Scientist: The target is an RNA polymerase sigma factor from Bacteroidota, possibly just one domain: MSSDFYTTSILPYSGIIIKICRAYTDTQEDFEDYYQEVCLQIWRSHESFREQSEWSTWVYRISLNVCLTLLKKKKKRNIMSLLTFCLTR

The starting binder is a nanobody: QVQLQESGGGLVQAGGSLRLSCAASGSVSSRYFMGWYRQAPGKQREFVAISGRNRGTAAGSVKGRFTISRDNAKNTVYLQMNSLEPEDTAVYYCNVFNYRTQYWGQGTQVTVSA

The predicted pose of the binder on its target:
Amino acid sequence: MSSDFYTTSILPYSGIIIKICRAYTDTQEDFEDYYQEVCLQIWRSHESFREQSEWSTWVYRISLNVCLTLLKKKKKRNIMSLLTFCLTR
Amino acid sequence: QVQLQESGGGLVQAGGSLRLSCAASGSVSSRYFMGWYRQAPGKQREFVAISGRNRGTAAGSVKGRFTISRDNAKNTVYLQMNSLEPEDTAVYYCNVFNYRTQYWGQGTQVTVSA
């Protein structure tokens, strides 16, 4: 019965978010983490939306930016782990 | 199935503190959002705070006074409410959801007296 921001403004566009998060992840656990982070960023940033574009375009941009940032962080951690392993041999 | 048990509400004087808890039972993981909405008499339900697995966010009207946290091992979310004001008087609802499903608690009353 309640009308909340997630149900009214994020959930109808979840297909966009899911598709992007699936493209940037290869496990279900990472997908779910990325989905959460995208939704959190939308939640934090929606007051910045100026209606200069469609809401769906804005959701798309946020989804890409968040997923790219998270992917870069994951790759950096993997490189550091490999370097640590090599240095300790 | 998921069941939500809210607790920690009650009557408190202005300036006081309360801590709300919502424990989720059943098939809930750390990758469900857990959080809080509130509804005062005659008003629409409004967002208070939401937590993902590692971090959350709160509405601007309560930032600095309310803190959301969670214990992923217990599937429990907490709302620490400090510096309470009469305007915070409402029924507080636990909300738990992921990309596929959503659950709501029955609500717990918080009353802040002058």
């Amino acid at each position: 019965m309640s009308s909340d921001f997630y149900t009214t403004s994020i959930l109808p566009y979840s297909g966009i978010i899911i598709k992007i998060c699936r493209a940037y992840t290869d496990t279900q656990e990472d997908f779910e983490d990325y989905y959460q982070e995208v939704c959190l960023q939308i939640w934090r940033s929606h007051e910045s939306f100026r209606e200069q574009s469609e809401w769906s375009t804005w959701v798309y941009r946020i989804s890409l930016n968040v997923c790219l940032t998270l992917l870069k962080k994951k790759k950096k951690r993997n490189i550091m782990s490999l370097l640590t392993f090599c240095l300790t041999r | 199935q998921v069941q939500l048990q809210e607790s920690g509400g009650g009557l408190v004087q202005a300036g006081g503190s309360l801590r709300l808890s919502c424990a989720a039972s059943g098939s809930v993981s750390s990758r469900y959002f857990m959080g809080w909405y509130r509804q005062a008499p005659g008003k629409q339900r409004e967002f208070v705070a939401i937590s993902g697995r590692n971090r959350g966010t709160a509405a601007g009207s309560v930032k600095g006074r309310f803190t959301i946290s969670r214990d992923n091992a217990k599937n429990t979310v907490y709302l620490q409410m400090n510096s309470l004001e009469p305007e915070d008087t409402a029924v507080y609802y636990c909300n738990v959801f992921n990309y596929r499903t959503q659950y709501w608690g029955q609500g717990t009353q918080v009353t802040v007296s002058a």

Where do they meet, numbering each chain sequentially rather than by an antibody scheme?

Colleague: Mostly on the target's helices. Its acidic Glu29, Glu32, Asp33 and Glu37 face binder arginines, while its Tyr6, Phe31, Tyr35, Leu40 and Trp43 offer nonpolar surface. All structures, and all verdicts on whether binding rises, falls or holds, are computed rather than measured.

Scientist: What does Gly56→His in CDR2 do to binding?

Colleague: It enhances predicted binding and becomes the parent. Either residue hydrogen-bonds to target Arg44 through its backbone, and binder Arg55 loses contact with target Leu40, so the contacts don't explain the gain.

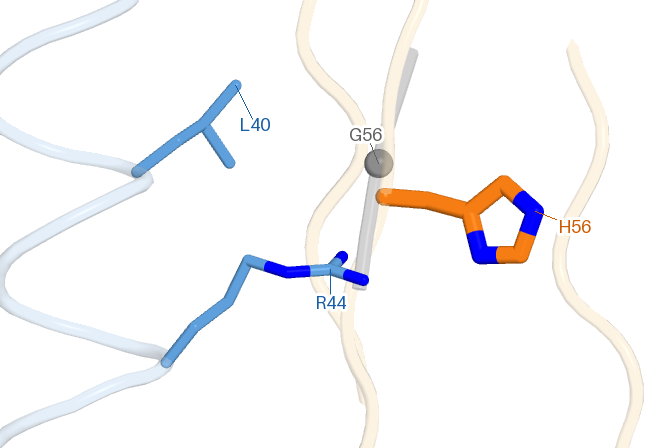
Gly56→His near target Leu40 and Arg44, with the old residue gray, the new orange and the target blue. Throughout, dashed lines are the polar contacts of just the one model drawn; the description keeps to bonds found in a majority of the models.

Scientist: Would Asn54→Lys + Phe97→Leu be a stronger or weaker candidate?

Colleague: Stronger, by prediction, and both mutations carry forward. Neither residue at 54 makes steady contact. In CDR3, Leu97 keeps target Tyr6 but releases Trp43, which binder Phe33 picks up. Binder Gln102 and Trp104 regain target Thr7 and Asp4, respectively. Neither mutation can be credited alone.

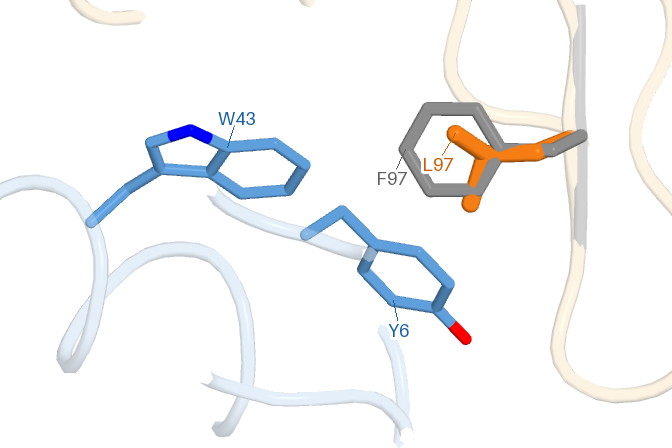
Phe97→Leu with target Tyr6 and Trp43.

Scientist: Is the binder improved by Phe33→Tyr in CDR1?

Colleague: It appears not; modelled binding worsens greatly. Tyrosine adds hydrogen bonds to the target backbone at Tyr35 and Gln36 but loses Leu40. Burying a hydroxyl here may cost more than those bonds repay.

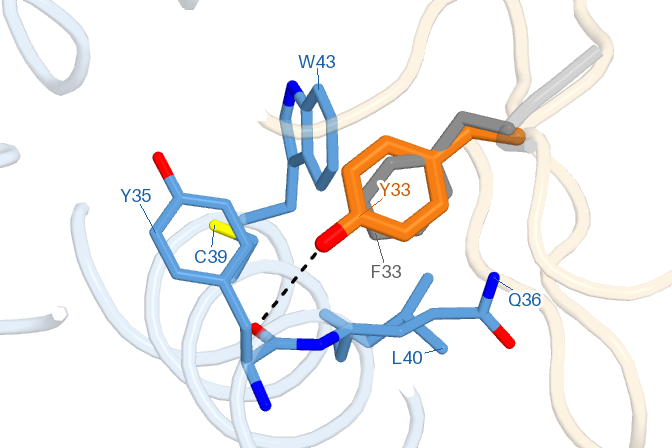
Phe33→Tyr with target Tyr35, Gln36, Cys39, Leu40 and Trp43.

Scientist: Which way does binding move with Arg31→Leu + Tyr99→Pro?

Colleague: Downward, in the prediction. In CDR1, leucine forfeits the salt bridge to target Asp33. In CDR3, proline gives up tyrosine's hydrogen bond to target Gln28 and its broad packing, merely grazing the surface. Either loss could be responsible.

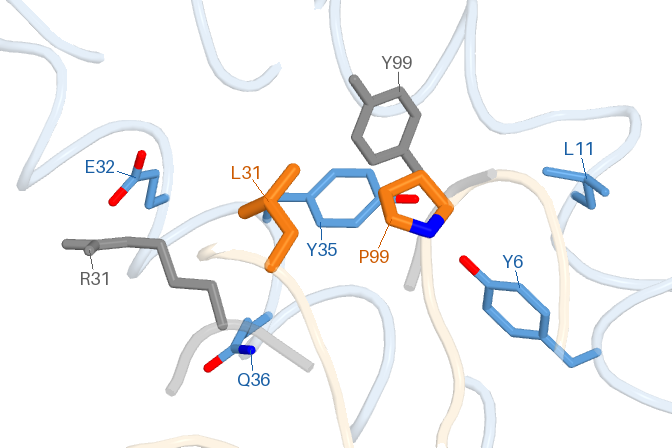
Arg31→Leu + Tyr99→Pro near target Tyr6, Leu11, Glu32, Tyr35 and Gln36, with the old binder overlaid on the new pose.

Scientist: Does Thr57→Val + Tyr99→Pro raise binding?

Colleague: No, it is predicted to lower it sharply. Valine keeps threonine's contacts with target Trp43 and Arg44 and adds Leu40. Proline makes a backbone hydrogen bond to target Tyr6 but retains only Tyr35 among tyrosine's partners. That casts suspicion on proline without isolating it.

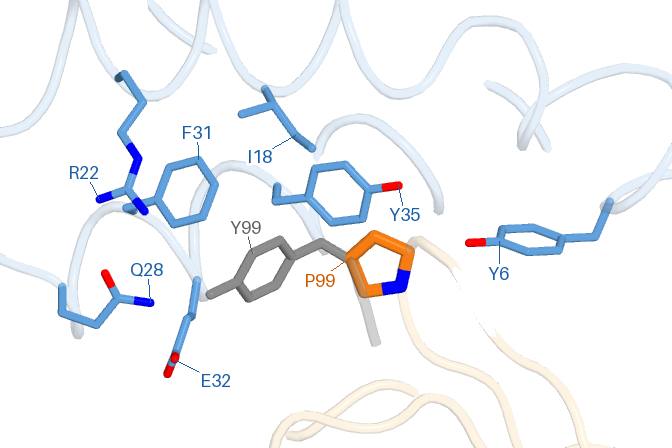
Tyr99→Pro amid target residues including Tyr6, Gln28 and Tyr35.

Scientist: Does Arg31→Leu alone leave affinity intact?

Colleague: No, computed affinity drops steeply. Arginine lies along target Glu29, Glu32 and Asp33, bonding to the Glu29 backbone and pairing with Asp33; leucine finds no lasting contact. Binder Lys54 takes over Arg53's salt bridge to target Asp33, apparently without compensating. This acidic patch seems to need the long, positive side chain.

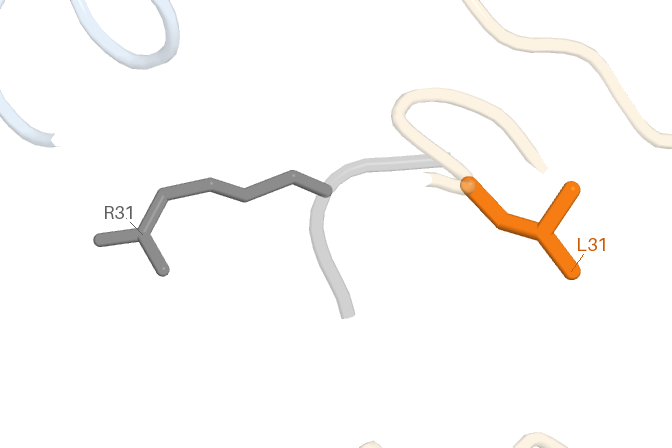
Arg31→Leu, with the old binder overlaid on the new pose and no target residue near enough to draw.

Scientist: Explain what Asn98→Gly in CDR3 does.

Colleague: It severely impairs predicted binding. Both residues only brush target Tyr6, but binder Arg31 loses its hold on target Glu29. Glycine may loosen the loop and shift the fit, though the local contacts offer no explanation.

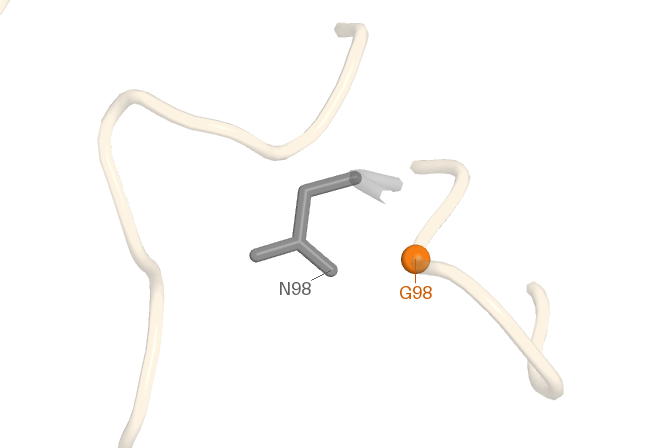
Asn98→Gly, with no target residue near enough to draw.

Scientist: Would Ser30→Arg + Gly52→Thr bind more strongly or more weakly?

Colleague: More weakly, the prediction suggests. Serine skims target Gln36, whereas arginine finds no stable partner. Threonine presses against target Gln36 and Leu40, which glycine hardly reaches, while binder Phe33 loses Leu40 and binder Arg53 loses its backbone bond to Gln36. Crowding is plausible, but the two effects aren't separated.

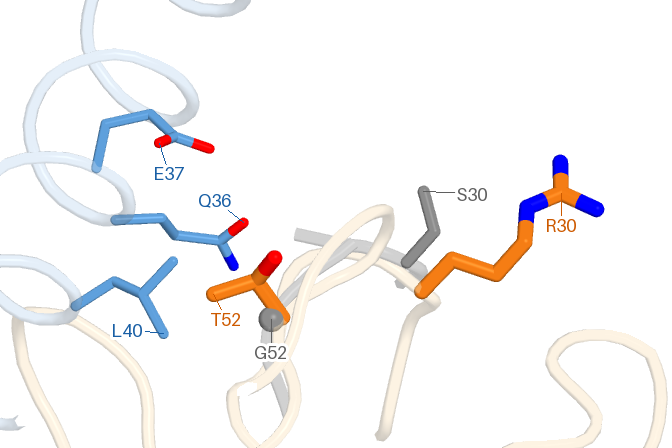
Ser30→Arg + Gly52→Thr with target Gln36, Glu37 and Leu40.

Scientist: Is Tyr99→Pro by itself an improvement?

Colleague: It appears not; predicted binding is far worse. Tyrosine rests against target Ile18, Phe31, Glu32 and Tyr35 and bonds to Gln28, while proline only skirts Tyr6 and Leu11. Losing that ring and hydroxyl probably removes an anchor. Oddly, this mutation and Arg31→Leu each fare worse alone than together, so their effects don't simply add.

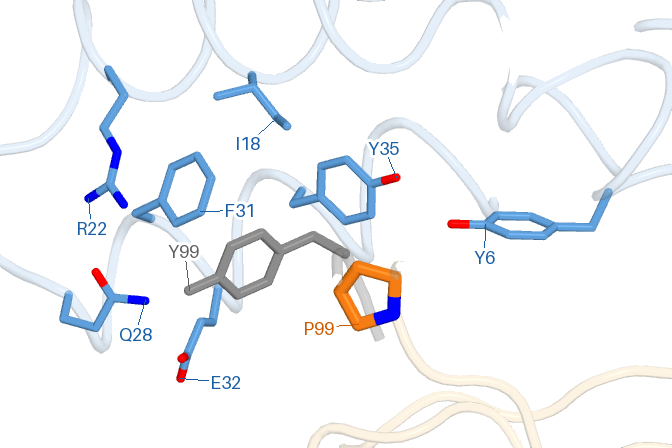
Tyr99→Pro with target Ile18, Gln28, Phe31, Glu32 and Tyr35.

Scientist: In which direction does Tyr99→Ser take binding?

Colleague: Steeply downward, as modelled. Of tyrosine's target partners, serine keeps only Tyr35. Since serine lacks proline's backbone constraint, the missing tyrosine side chain likely explains both results.

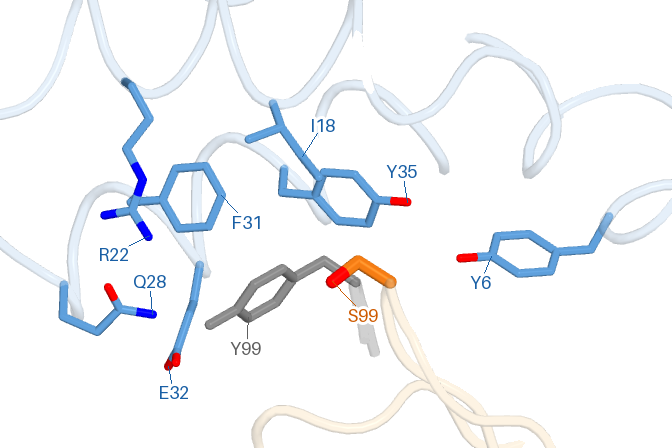
Tyr99→Ser with target Ile18, Gln28, Phe31, Glu32 and Tyr35.

Scientist: Say whether Tyr32→Asp in CDR1 raises binding.

Colleague: It doesn't; expected binding falls. Both residues have only glancing contact with target Gln36, and no contact is lost. Repulsion from the acidic target surface is one possible reason.

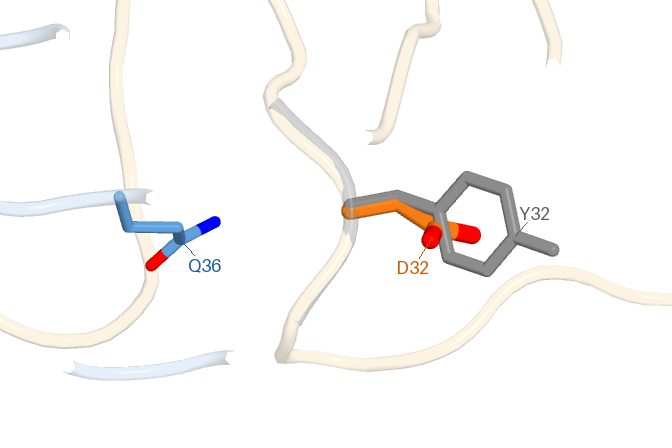
Tyr32→Asp beside target Gln36.

Scientist: Is affinity preserved with Arg53→Tyr in CDR2?

Colleague: No, predicted affinity drops. The backbone bond to target Gln36 survives, but neutral tyrosine cannot keep the salt bridge to Asp33, and binder Arg31 also sheds contacts. Positive charge again seems useful here.

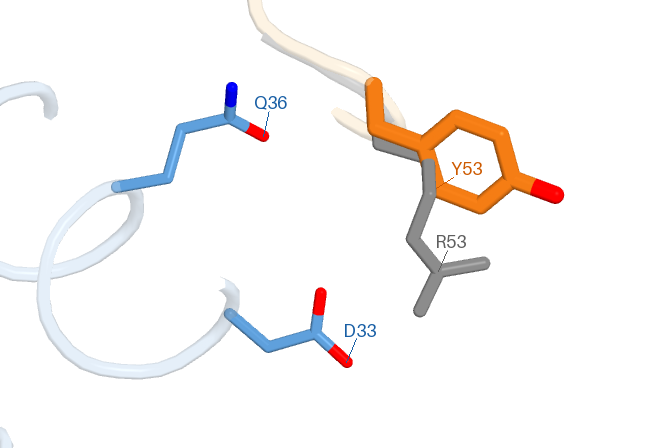
Arg53→Tyr with target Asp33 and Gln36.

Scientist: What is the effect of Gly52→His?

Colleague: It greatly impairs computed binding. Glycine sits just within reach of target Gln36 and Leu40; with histidine, the binder cannot be placed reliably. Together with the threonine candidate, this hints at too little room for a side chain.

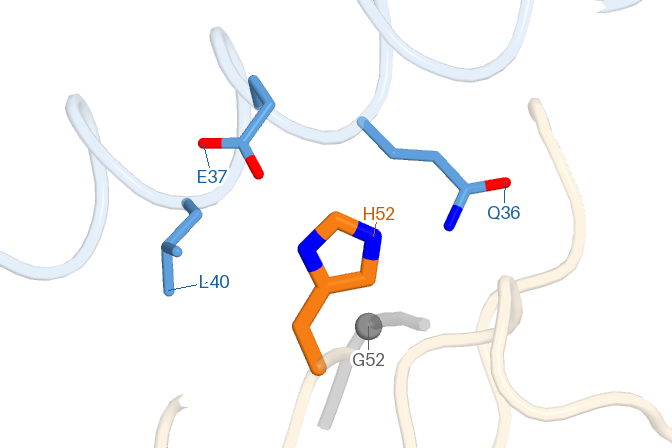
Gly52→His with target Gln36, Glu37 and Leu40.

Scientist: Would Ile50→Val in CDR2 be stronger or weaker?

Colleague: Neither; it is predicted to be about equivalent, so the parent stays. Both side chains lean on target Trp43, which apparently tolerates a partner one carbon smaller.

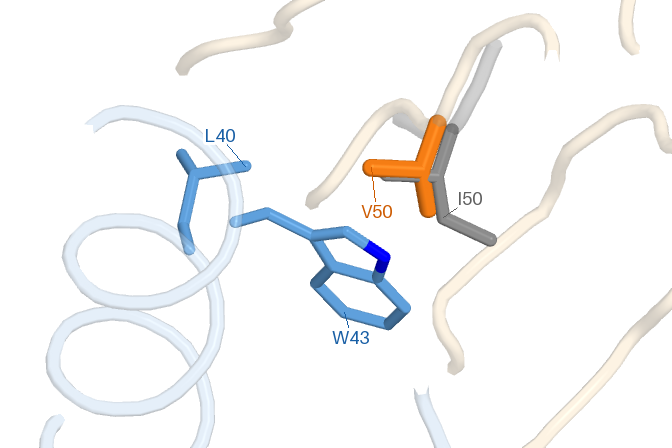
Ile50→Val with target Leu40 and Trp43.

Scientist: Does Ser30→Ala improve the binder?

Colleague: It appears not; modelled binding hardly changes, and serine stays. Either residue just grazes target Gln36, suggesting the hydroxyl contributes little.

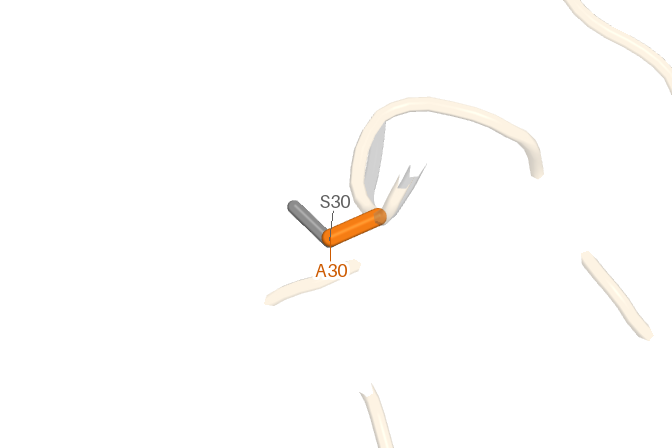
Ser30→Ala, with no target residue close enough to show.

Scientist: Which way does Phe33→Leu + Tyr99→Pro move binding?

Colleague: Downward: predicted binding deteriorates. Leucine keeps target Gln36, Cys39 and Leu40 but not Trp43. Proline meets target Ile18 and Tyr35 and makes a backbone bond to Ser14, yet loses Gln28, Phe31 and Glu32. Its cost may mask whatever leucine does.

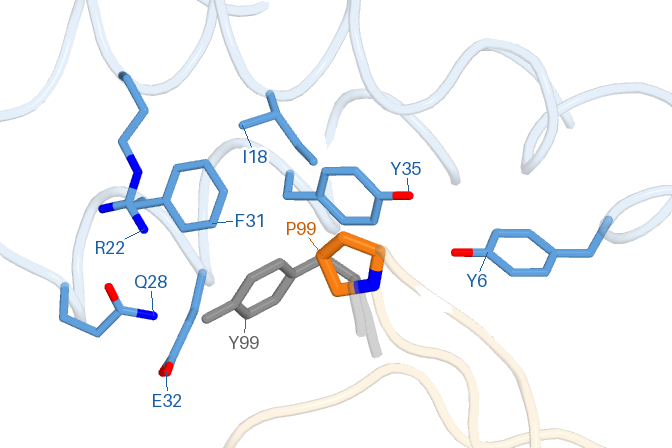
Tyr99→Pro among target residues including Ile18, Gln28 and Tyr35.

Scientist: Does Phe33→Leu alone raise binding?

Colleague: It does, by prediction, and is kept. Leucine again holds target Gln36, Cys39 and Leu40 while releasing Trp43. The backbones of binder Ser30 and Tyr32 now bond to target Gln36, and binder Arg55 bonds to target Gln41. A smaller nonpolar side chain may let the loops settle closer, which also fits the larger tyrosine faring poorly.

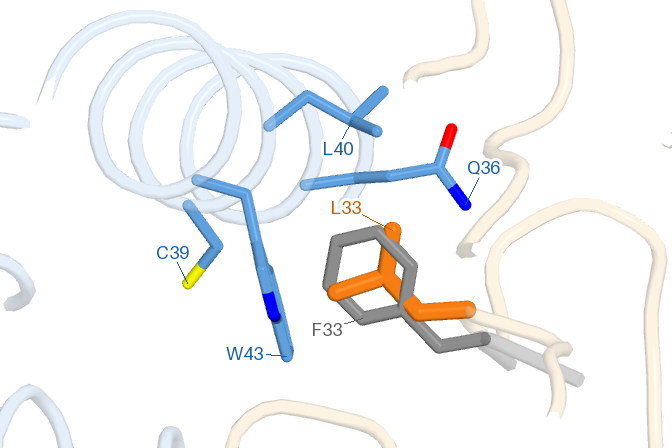
Phe33→Leu with target Gln36, Cys39, Leu40 and Trp43.

Scientist: Which design is best overall?

Colleague: The one carrying Phe33→Leu + Asn54→Lys + Gly56→His + Phe97→Leu: QVQLQESGGGLVQAGGSLRLSCAASGSVSSRYLMGWYRQAPGKQREFVAISGRKRHTAAGSVKGRFTISRDNAKNTVYLQMNSLEPEDTAVYYCNVLNYRTQYWGQGTQVTVSA

It is predicted to bind far better than the start, with moderate confidence in its interface.

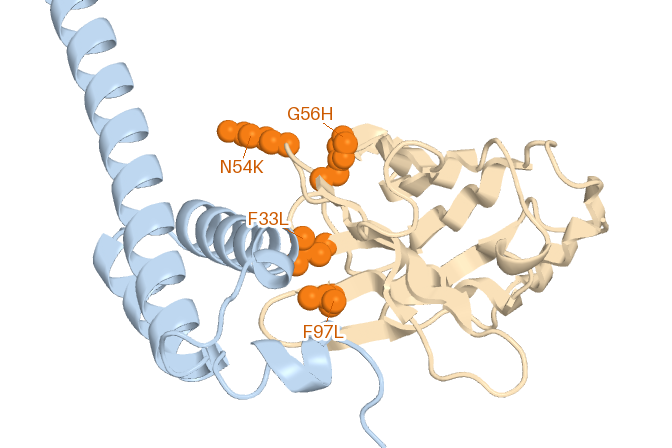
The final complex, with the target pale blue, the binder pale orange and the changed side chains as orange spheres.

Scientist: So what does this target want from a binder?

Colleague: The predictions favor arginines at binder positions 31 and 53 against the acidic patch around target Asp33, and tyrosine at 99 to span target Gln28, Phe31, Glu32 and Tyr35. At binder position 33, they prefer leucine to phenylalanine or tyrosine, with nearby backbone groups bonding to target Gln36. Isoleucine or valine at 50 serves against target Trp43. They also favor binder His56, for unclear reasons, and Lys54 with Leu97 as a pair.

They argue against shrinking binder Tyr99, removing the charge at 31 or 53, adding bulk at 52, or placing aspartate at 32 or glycine at 98.